The target was magnesium-dependent phosphatase 1, from Bilateria. The site on it was made mostly of loops, with a few residues from helices, and it mixed acidic and basic side chains with aromatic rings and prolines.

The target had this sequence: MARFPKLAVFDLDYTLWPFWVDTHVDPPFHRSSDGTVLDSRGRTIRLYPDVPEILERLQGLGVPVAAASRTGEIKGANQLLELFGLLRYFVHLEIYPGSKVTHFQRLQQKTGVPFSQMIFFDDEKRNIVDVGKLGTE

The starting design was a minibinder of 94 residues: ELLEVLAGKAGDSPEYAAEAYAELRREGVPERRILRFLRKVASLGRYTADEMARAGSVFLQYAEWAEREGIDDDELIDEFAEELVEKFRAARRQ

Modelled complex:
């Protein structure tokens, strides 16, 4: 209770949705007439079911939220965030290739939040190790 | 020239690589970056038409981003290619 993180940082693939946006699905995406998000081959795209609730809870706690993703499918990732109505939760989006060290360095520069006061949600072991070198999270 | 280099890895897939190359050239990506990427991808395996089209599409987005950021880093291209190929391999197993 005494220590809320000053910034919550989310990966996208296998964190918000259960797939790799650059390989498992076929952008561009669209919303069909029944509200379902589809890829260009007609496959239904879904978030993990708890994601909107988690983001709402963080917003309600006043914890700023950012995205950090190494995907090369930059346009598709941004489009999914828009189609699922998630953009309003994110103060910053860092979506581009390269080491996540760069993503976190840019987030620190933009927010002023030291790495030790960030919490991050990420399923890739490599990204966790690299970011840990910056701040011993 | 390009096709012969890539065809050593591909058998039936040199036209897929040539299509990706042509599209990337058409979009203004410097040839040096295209060749670096495609040679690295070809060195790591064989790919379907869909996989090569996807590789071209995501590399175009990489290249547009790199141009905006002033990034010219061959090692980053290699890492991008390696990670993409690992995802193709994983997707085939599903």
């Amino acid at each position: 209770m005494a220590r809320f993180p000053k910034l919550a940082v989310f990966d996208l693939d296998y964190t918000l949705w259960p797939f790799w946006v650059d390989t498992h699905v076929d952008p561009p995406f669209h919303r069909s007439s029944d509200g379902t998000v589809l890829d260009s081959r007609g496959r239904t795209i879904r978030l993990y079911p708890d994601v909107p609730e988690i983001l709402e809870r963080l917003q309600g706690l006043g914890v700023p939220v950012a995205a950090a993703s190494r995907t090369g499918e930059i346009k598709g990732a941004n489009q999914l965030l828009e189609l699922f109505g998630l953009l309003r939760y994110f103060v910053h989006l860092e979506i581009y290739p390269g080491s996540k060290v760069t993503h976190f360095q840019r987030l620190q520069q933009k927010t002023g939040v030291p790495f030790s006061q960030m919490i991050f949600f990420d399923d890739e072991k490599r990204n966790i190790v690299d970011v840990g070198k910056l701040g011993t999270e | 020239e390009l096709l012969e280099v890539l065809a050593g890895k591909a058998g039936d897939s040199p036209e897929y690589a040539a299509e990706a190359y042509a599209e990337l050239r058409r979009e203004g990506v410097p040839e040096r970056r295209i060749l670096r990427f495609l040679r690295k991808v070809a060195s790591l395996g064989r790919y379907t038409a869909d996989e090569m089209a996807r590789a071209g599409s995501v590399f175009l987005q990489y290249a547009e981003w790199a141009e905006r950021e002033g990034i010219d880093d061959d090692e980053l291209i290699d890492e991008f290619a390696e990670e993409l190929v690992e995802k193709f391999r994983a997707a085939r197993r599903q």

Nothing here was measured: every structure and every effect on binding came from computational prediction.

The binder faced the site with its fourth and fifth helices. Together they lay along the target's loop from W20 to P27, its stretch from R70 to K75, and the patch around its Y96 and P97. Each variant was made from the best design so far, the incumbent, and compared with it. Mutations always refer to the binder.

The first variant carried E64K, and it was predicted to bind far more weakly. The binder's E64, on helix 4, had formed a salt bridge with the target's K75. Lysine put a positive charge beside that same residue, so an attraction probably became a repulsion. The binder's R54 also ended up near a like charge, the target's R43. The starting design remained the incumbent.

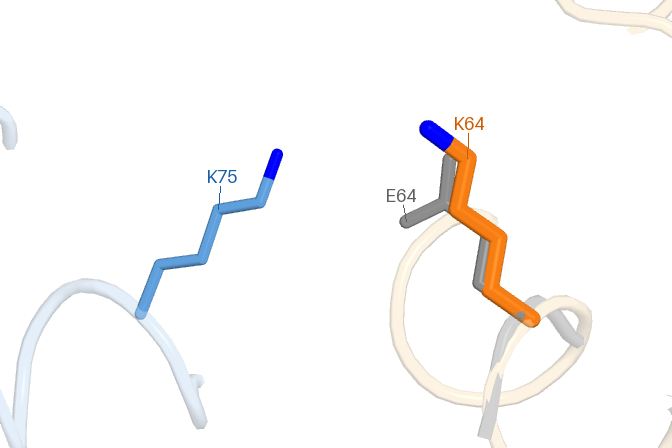
E64K beside the target's K75, with the old side chain in gray, the new one in orange and the target's residues in blue. Throughout, dashed lines are the polar contacts of just the one model drawn; some don't hold up in repeat predictions, and the text doesn't count them.

R54K, V58K and Q61D, all on helix 4, together gave what was expected to be a much weaker binder. In the incumbent, R54 had hydrogen-bonded to the backbone of the target's D22, T23 and V25 and paired with its D26. V58 had rested on the target's G72 and E73, while Q61 had hydrogen-bonded to E73 and the backbone of I74 and K75. The variant could not be placed reliably on the target, and the blame could not be divided among its mutations.

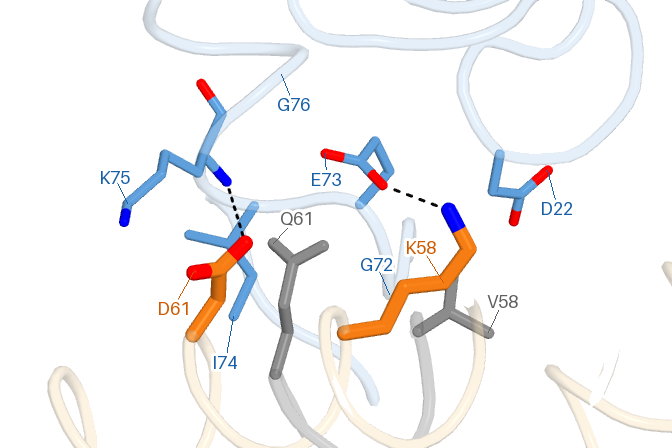
Q61D and V58K, with the target's D22 and its residues G72 to G76.

With W65F, the design was predicted to bind more weakly. The tryptophan, on helix 4, had covered the target's I74, Y96 and P97, whereas phenylalanine reached only Y96. The side chain was still aromatic, but the smaller ring apparently could not span this hydrophobic patch.

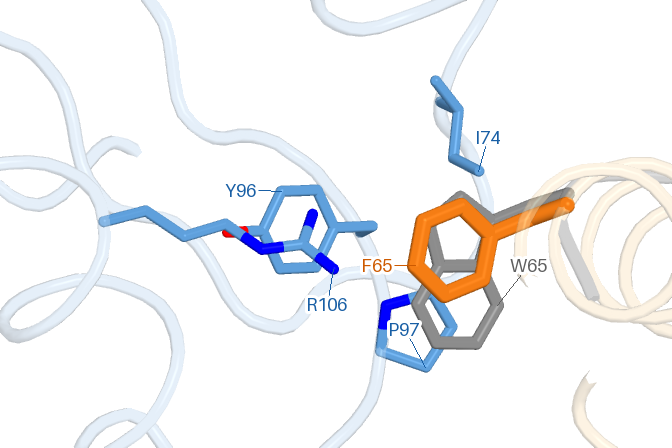
W65F, with the target's I74, Y96, P97 and R106.

Next came R54Y, E64S and F88Y, a variant expected to be a far weaker binder. It replaced the arginine that held the target's D22 to D26 stretch, removed the charge facing the target's K75, and added a hydroxyl to the helix 5 ring that lay against the target's T23. No dependable complex emerged, so what the new side chains did was unclear.

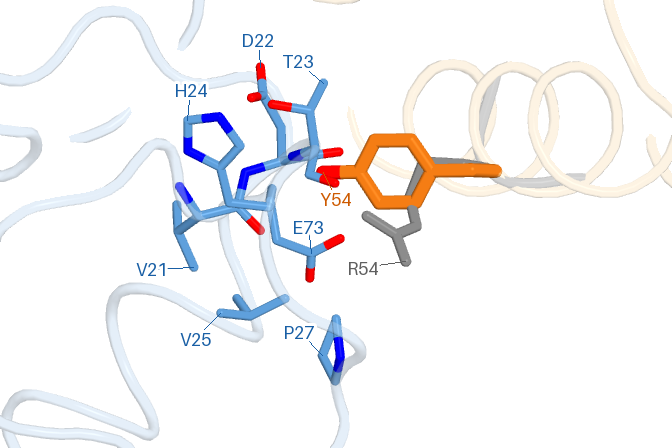
R54Y laid onto the earlier design's pose, with the target's V21 to V25, P27 and E73.

K87Y, on its own, was predicted to bind much more weakly. From helix 5, the lysine had lain along the target's W20, D22 and T23 and formed a salt bridge with D22. A lysine offers both a flexible hydrocarbon stem and a charged tip, while tyrosine is bulky and neutral. The binder's position became uncertain after the swap, which suggested that the charge, the slim shape or both had mattered.

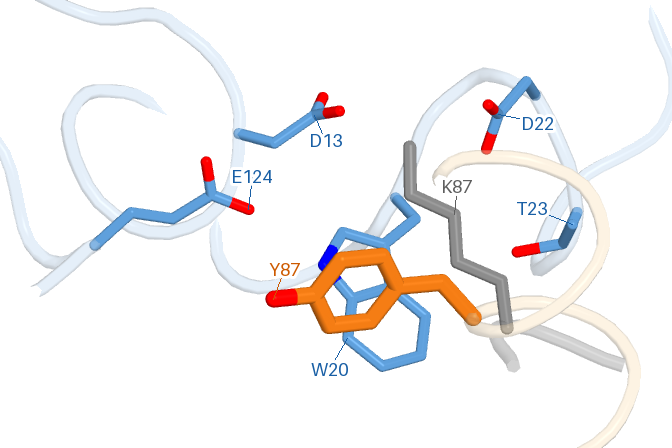
K87Y laid onto the earlier design's pose, with the target's D13, W20, D22, T23 and E124.

The combination of P30S, L35I and E69N was expected to make a weaker binder. Position 30, in a loop, and position 35, on helix 3, had no lasting contact with the target before or after. E69, on helix 4, had formed a salt bridge with the target's R106, which the shorter, neutral asparagine only grazed. That lost pair was the likeliest explanation, though the other mutations might have affected the binder's own fold.

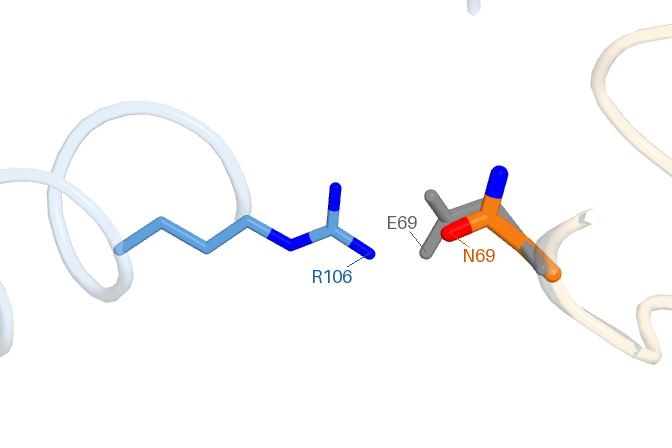
E69N beside the target's R106.

When L84W was made on helix 5, the design was predicted to bind more weakly. Leucine had only brushed the target's D22 and T23, and tryptophan actually did more, hydrogen-bonding to the backbone of D22 and leaning on T23. The binder's R54 also picked up contacts with the target's V21, P27 and E73. But V58 lost its packing on the target's E73, K87 its packing on T23, and Q94 its hydrogen bond to H24. The large ring seemed to make its own contacts at the expense of others.

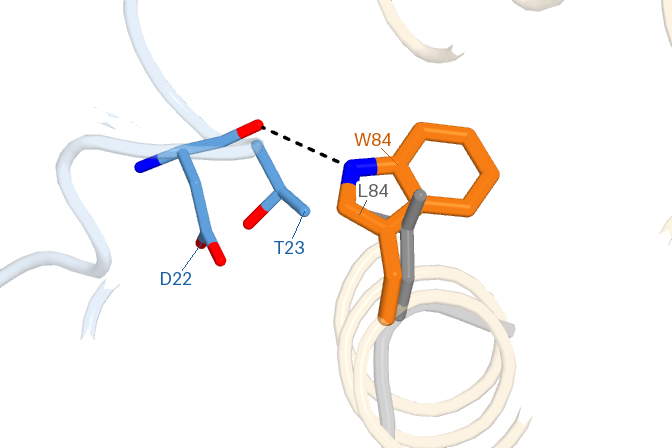
L84W, with the target's D22 and T23.

E64W, L76Y and F80H came in together, and the result was expected to be a much weaker binder. E64 had paired with the target's K75. On helix 5, L76 had been at the very edge of the target's G98, and F80 had sat against its G72 and P97. Losing a charge, adding bulk and making a buried ring more polar could each have hurt, but the modelled complex was too uncertain to tell.

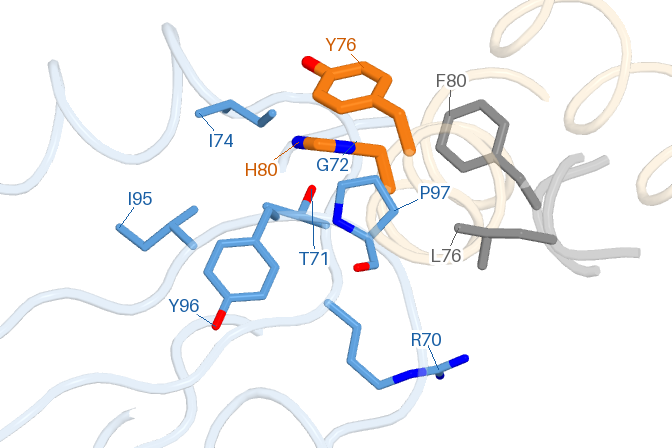
F80H and L76Y laid onto the earlier design's pose, with the target's R70 to G72, I74 and I95 to P97.

R54Y was then tried alone, and it was predicted to bind far more weakly, again without a trustworthy placement. Arginine can donate hydrogen bonds to several backbone carbonyls at once while pairing with an acid, as it had with the target's D22, T23, V25 and D26. Tyrosine has a single hydroxyl and no charge. This mutation was therefore enough to cause a large drop without E64S or F88Y, although that did not show those to be harmless.

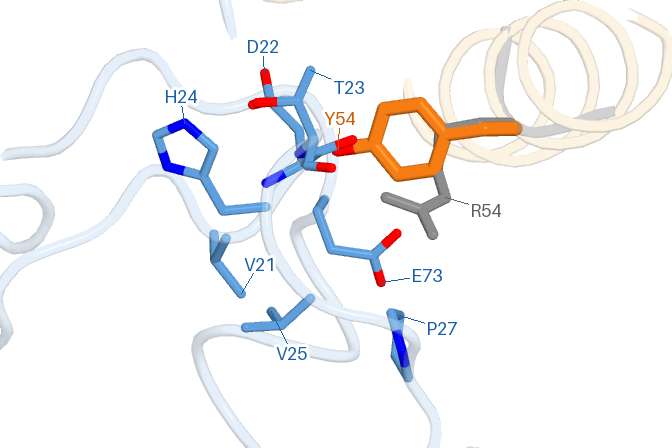
R54Y as a single mutation, laid onto the earlier design's pose, with the target's V21 to V25, P27 and E73.

A much weaker binder was also expected from K87I. Isoleucine kept some hydrocarbon to offer the target's W20 and T23, but it was short, branched and unable to pair with the target's D22. No convincing complex was found. Since a large aromatic and a smaller aliphatic residue had both fared badly here, greasy contact alone did not appear to replace the lysine.

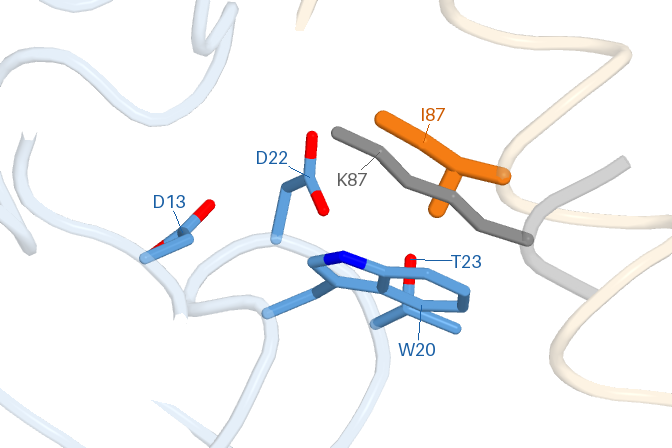
K87I, with the target's D13, W20, D22 and T23.

The variant with R54N, E83R and Q94F was predicted to bind much more weakly. Asparagine lacked the reach and charge of R54. On helix 5, E83 had formed salt bridges with the target's R70 and R126, so arginine there reversed a complementary charge. At the binder's tail, phenylalanine could not reproduce the side-chain hydrogen bonding of Q94, which had bonded to the target's H24. The binding mode was left unresolved, as was the share of each mutation.

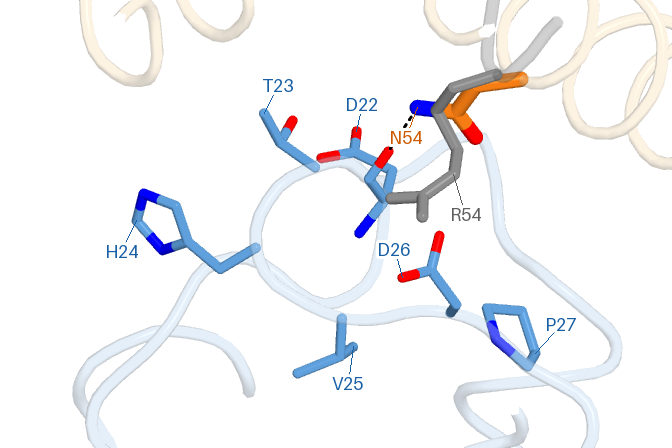
R54N, with the target's D22 to P27.

Y62I, K87M and Q94L yielded another design expected to be a far weaker binder. Y62, on helix 4, had packed against the target's P97, and Q94 had bonded to its H24. Methionine resembled K87 in length and flexibility but had no charge for the target's D22. That fitted a need for the salt bridge, though with accompanying mutations and no reliable structure it could not establish one.

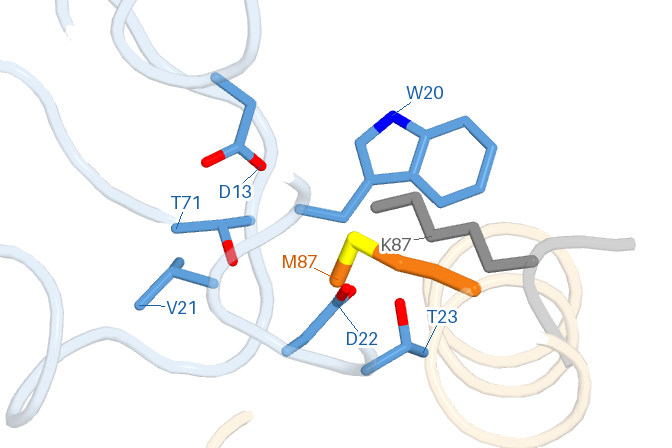
K87M laid onto the earlier design's pose, with the target's D13, W20 to T23 and T71.

For E64Q, the prediction was weaker binding. Glutamine is nearly the same shape as glutamate but neutral, and the salt bridge to the target's K75 dwindled to a marginal contact. Removing the charge had a plain cost, and reversing it with E64K had a large one, so electrostatics seemed to govern this position. The starting design was still the incumbent.

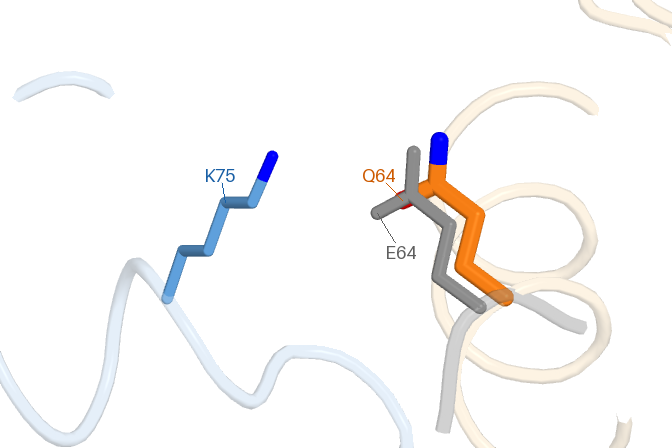
E64Q beside the target's K75.

D50R, on helix 4, was predicted to bind far more tightly. The aspartate had formed a salt bridge with the target's R41. Arginine gave that up and lay against R41 despite the like charge, but it hydrogen-bonded to the backbone of the target's T23 and paired with D26. The binder's R54 in turn let go of D26, formed a salt bridge with the target's E73, bonded to the backbone of V21 and packed against P27.

The two arginines now had an acid each, which plausibly outweighed the repulsion. R54 had gained the same contacts in L84W without a net benefit, so the new arginine's own grip probably mattered. This variant became the incumbent.

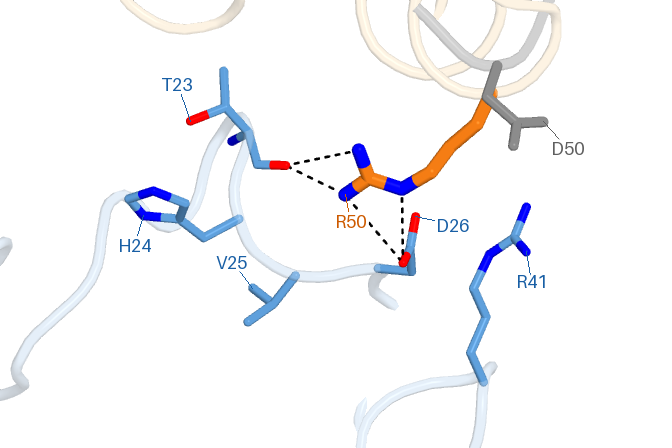
D50R, with the target's T23 to D26 and R41.

On that background, K9Y, P14A and I77L were expected to make a stronger binder. These positions lay in a loop, helix 2 and helix 5 respectively, and none held a steady contact with the target before or after. The contacts therefore did not explain the gain. An effect on the binder's own fold was possible, but no single mutation could be credited. All three were carried forward with D50R as the new incumbent.

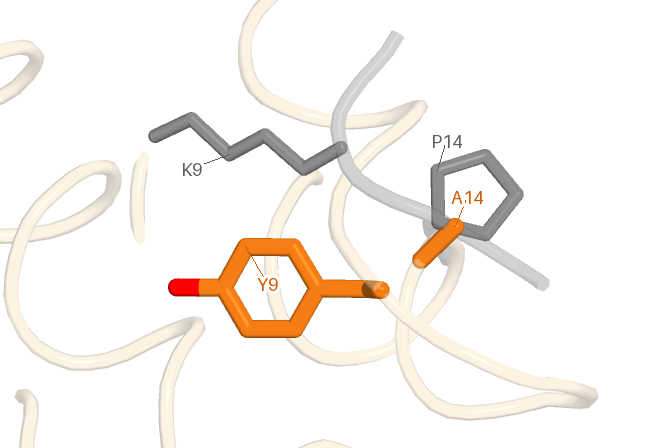
K9Y and P14A, with the old binder laid onto the new pose and no target residue close enough to be drawn.

L76I, E83A and L84F, all on helix 5, produced a variant predicted to bind far more weakly than that incumbent. Position 76 lost its faint contact with the target's G98, and phenylalanine at 84 skimmed the target's D22 and T23 much as leucine had. Alanine at 83 abolished the salt bridge with the target's R70, and the binder's Q94 lost its bond to the target's H24. The missing salt bridge was a natural suspect, but it was not tested alone.

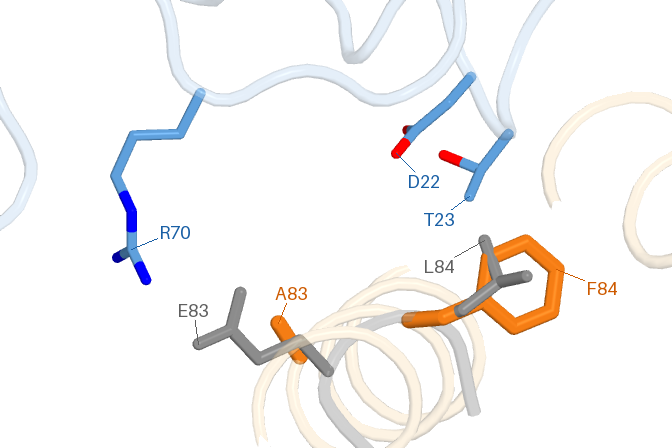
L84F and E83A, with the target's D22, T23 and R70.

With R54K, K87L and A90D, the design was expected to be a much weaker binder, and it had no well-defined position on the target. Lysine kept the charge at 54 but lacked arginine's broad hydrogen-bonding head for the backbone of the target's V21, D22 and V25. Leucine removed the partner of the target's D22, and aspartate put a charge where A90, on helix 5, had nestled against the target's W20. Any of these could have contributed.

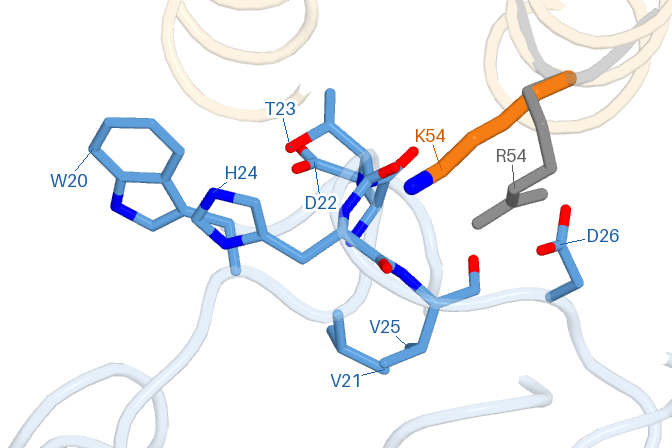
R54K laid onto the earlier design's pose, with the target's W20 to D26.

L84I was predicted to bind about as tightly as the incumbent, which stayed in place. Leucine's light contact with the target's D22 and T23 disappeared with isoleucine at no evident cost. Taken with L84W, this suggested that the position added little directly and tolerated a similar-sized residue better than a bulky one.

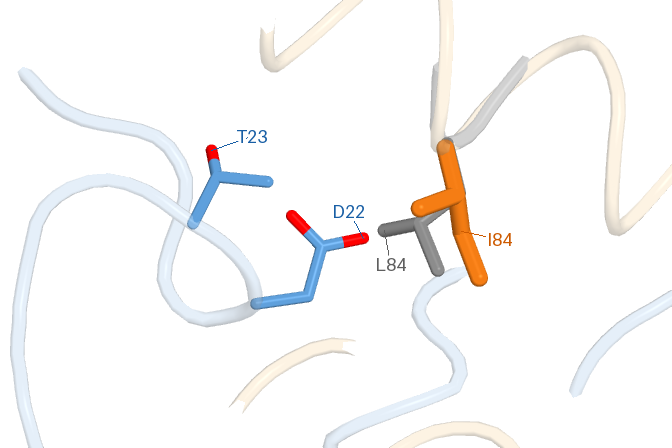
L84I, with the target's D22 and T23.

The best design overall therefore carried D50R, K9Y, P14A and I77L. It was predicted to bind far more tightly than the starting design, and its interface was modelled with confidence.

Its sequence was: ELLEVLAGYAGDSAEYAAEAYAELRREGVPERRILRFLRKVASLGRYTAREMARAGSVFLQYAEWAEREGIDDDELLDEFAEELVEKFRAARRQ

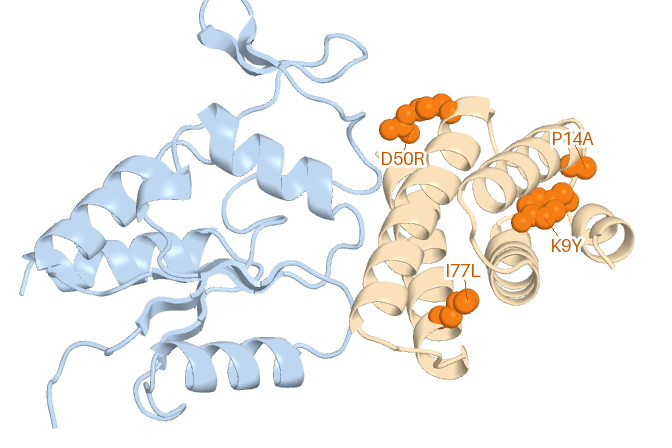
The whole final complex, with the target in pale blue, the binder in pale orange and the side chains that differ from the start as orange spheres.

What the predictions favored, above all, was long, positively charged side chains against the target's W20 to P27 loop. Arginine at binder position 50 reached the target's D26 and the backbone of T23, arginine at 54 held the loop backbone and the target's E73, and lysine at 87 paired with the target's D22 while lying along W20. Every variant that replaced R54 or K87 was expected to be a far weaker binder.

Around that core, the predictions favored acids facing the target's bases. The evidence was most direct for E64 opposite the target's K75, although that pair was tested before D50R and was not among the final design's modelled contacts. It was more tentative for the binder's E69 and E83, opposite the target's R106 and R70. Tryptophan at 65 was preferred to phenylalanine over the target's I74, Y96 and P97. The binder's V58, Q61, Y62, F80, F88, A90 and Q94 completed the interface, but were only ever changed in combinations.

The things to avoid were neutral residues at 87, anything tried in place of arginine at 54, a lost or reversed charge at 64, a smaller ring at 65 and a bulky one at 84. An existing salt bridge was not always worth keeping, however: at position 50, the predictions favored giving one up for an arginine that could engage both an acid and the backbone of the target's loop.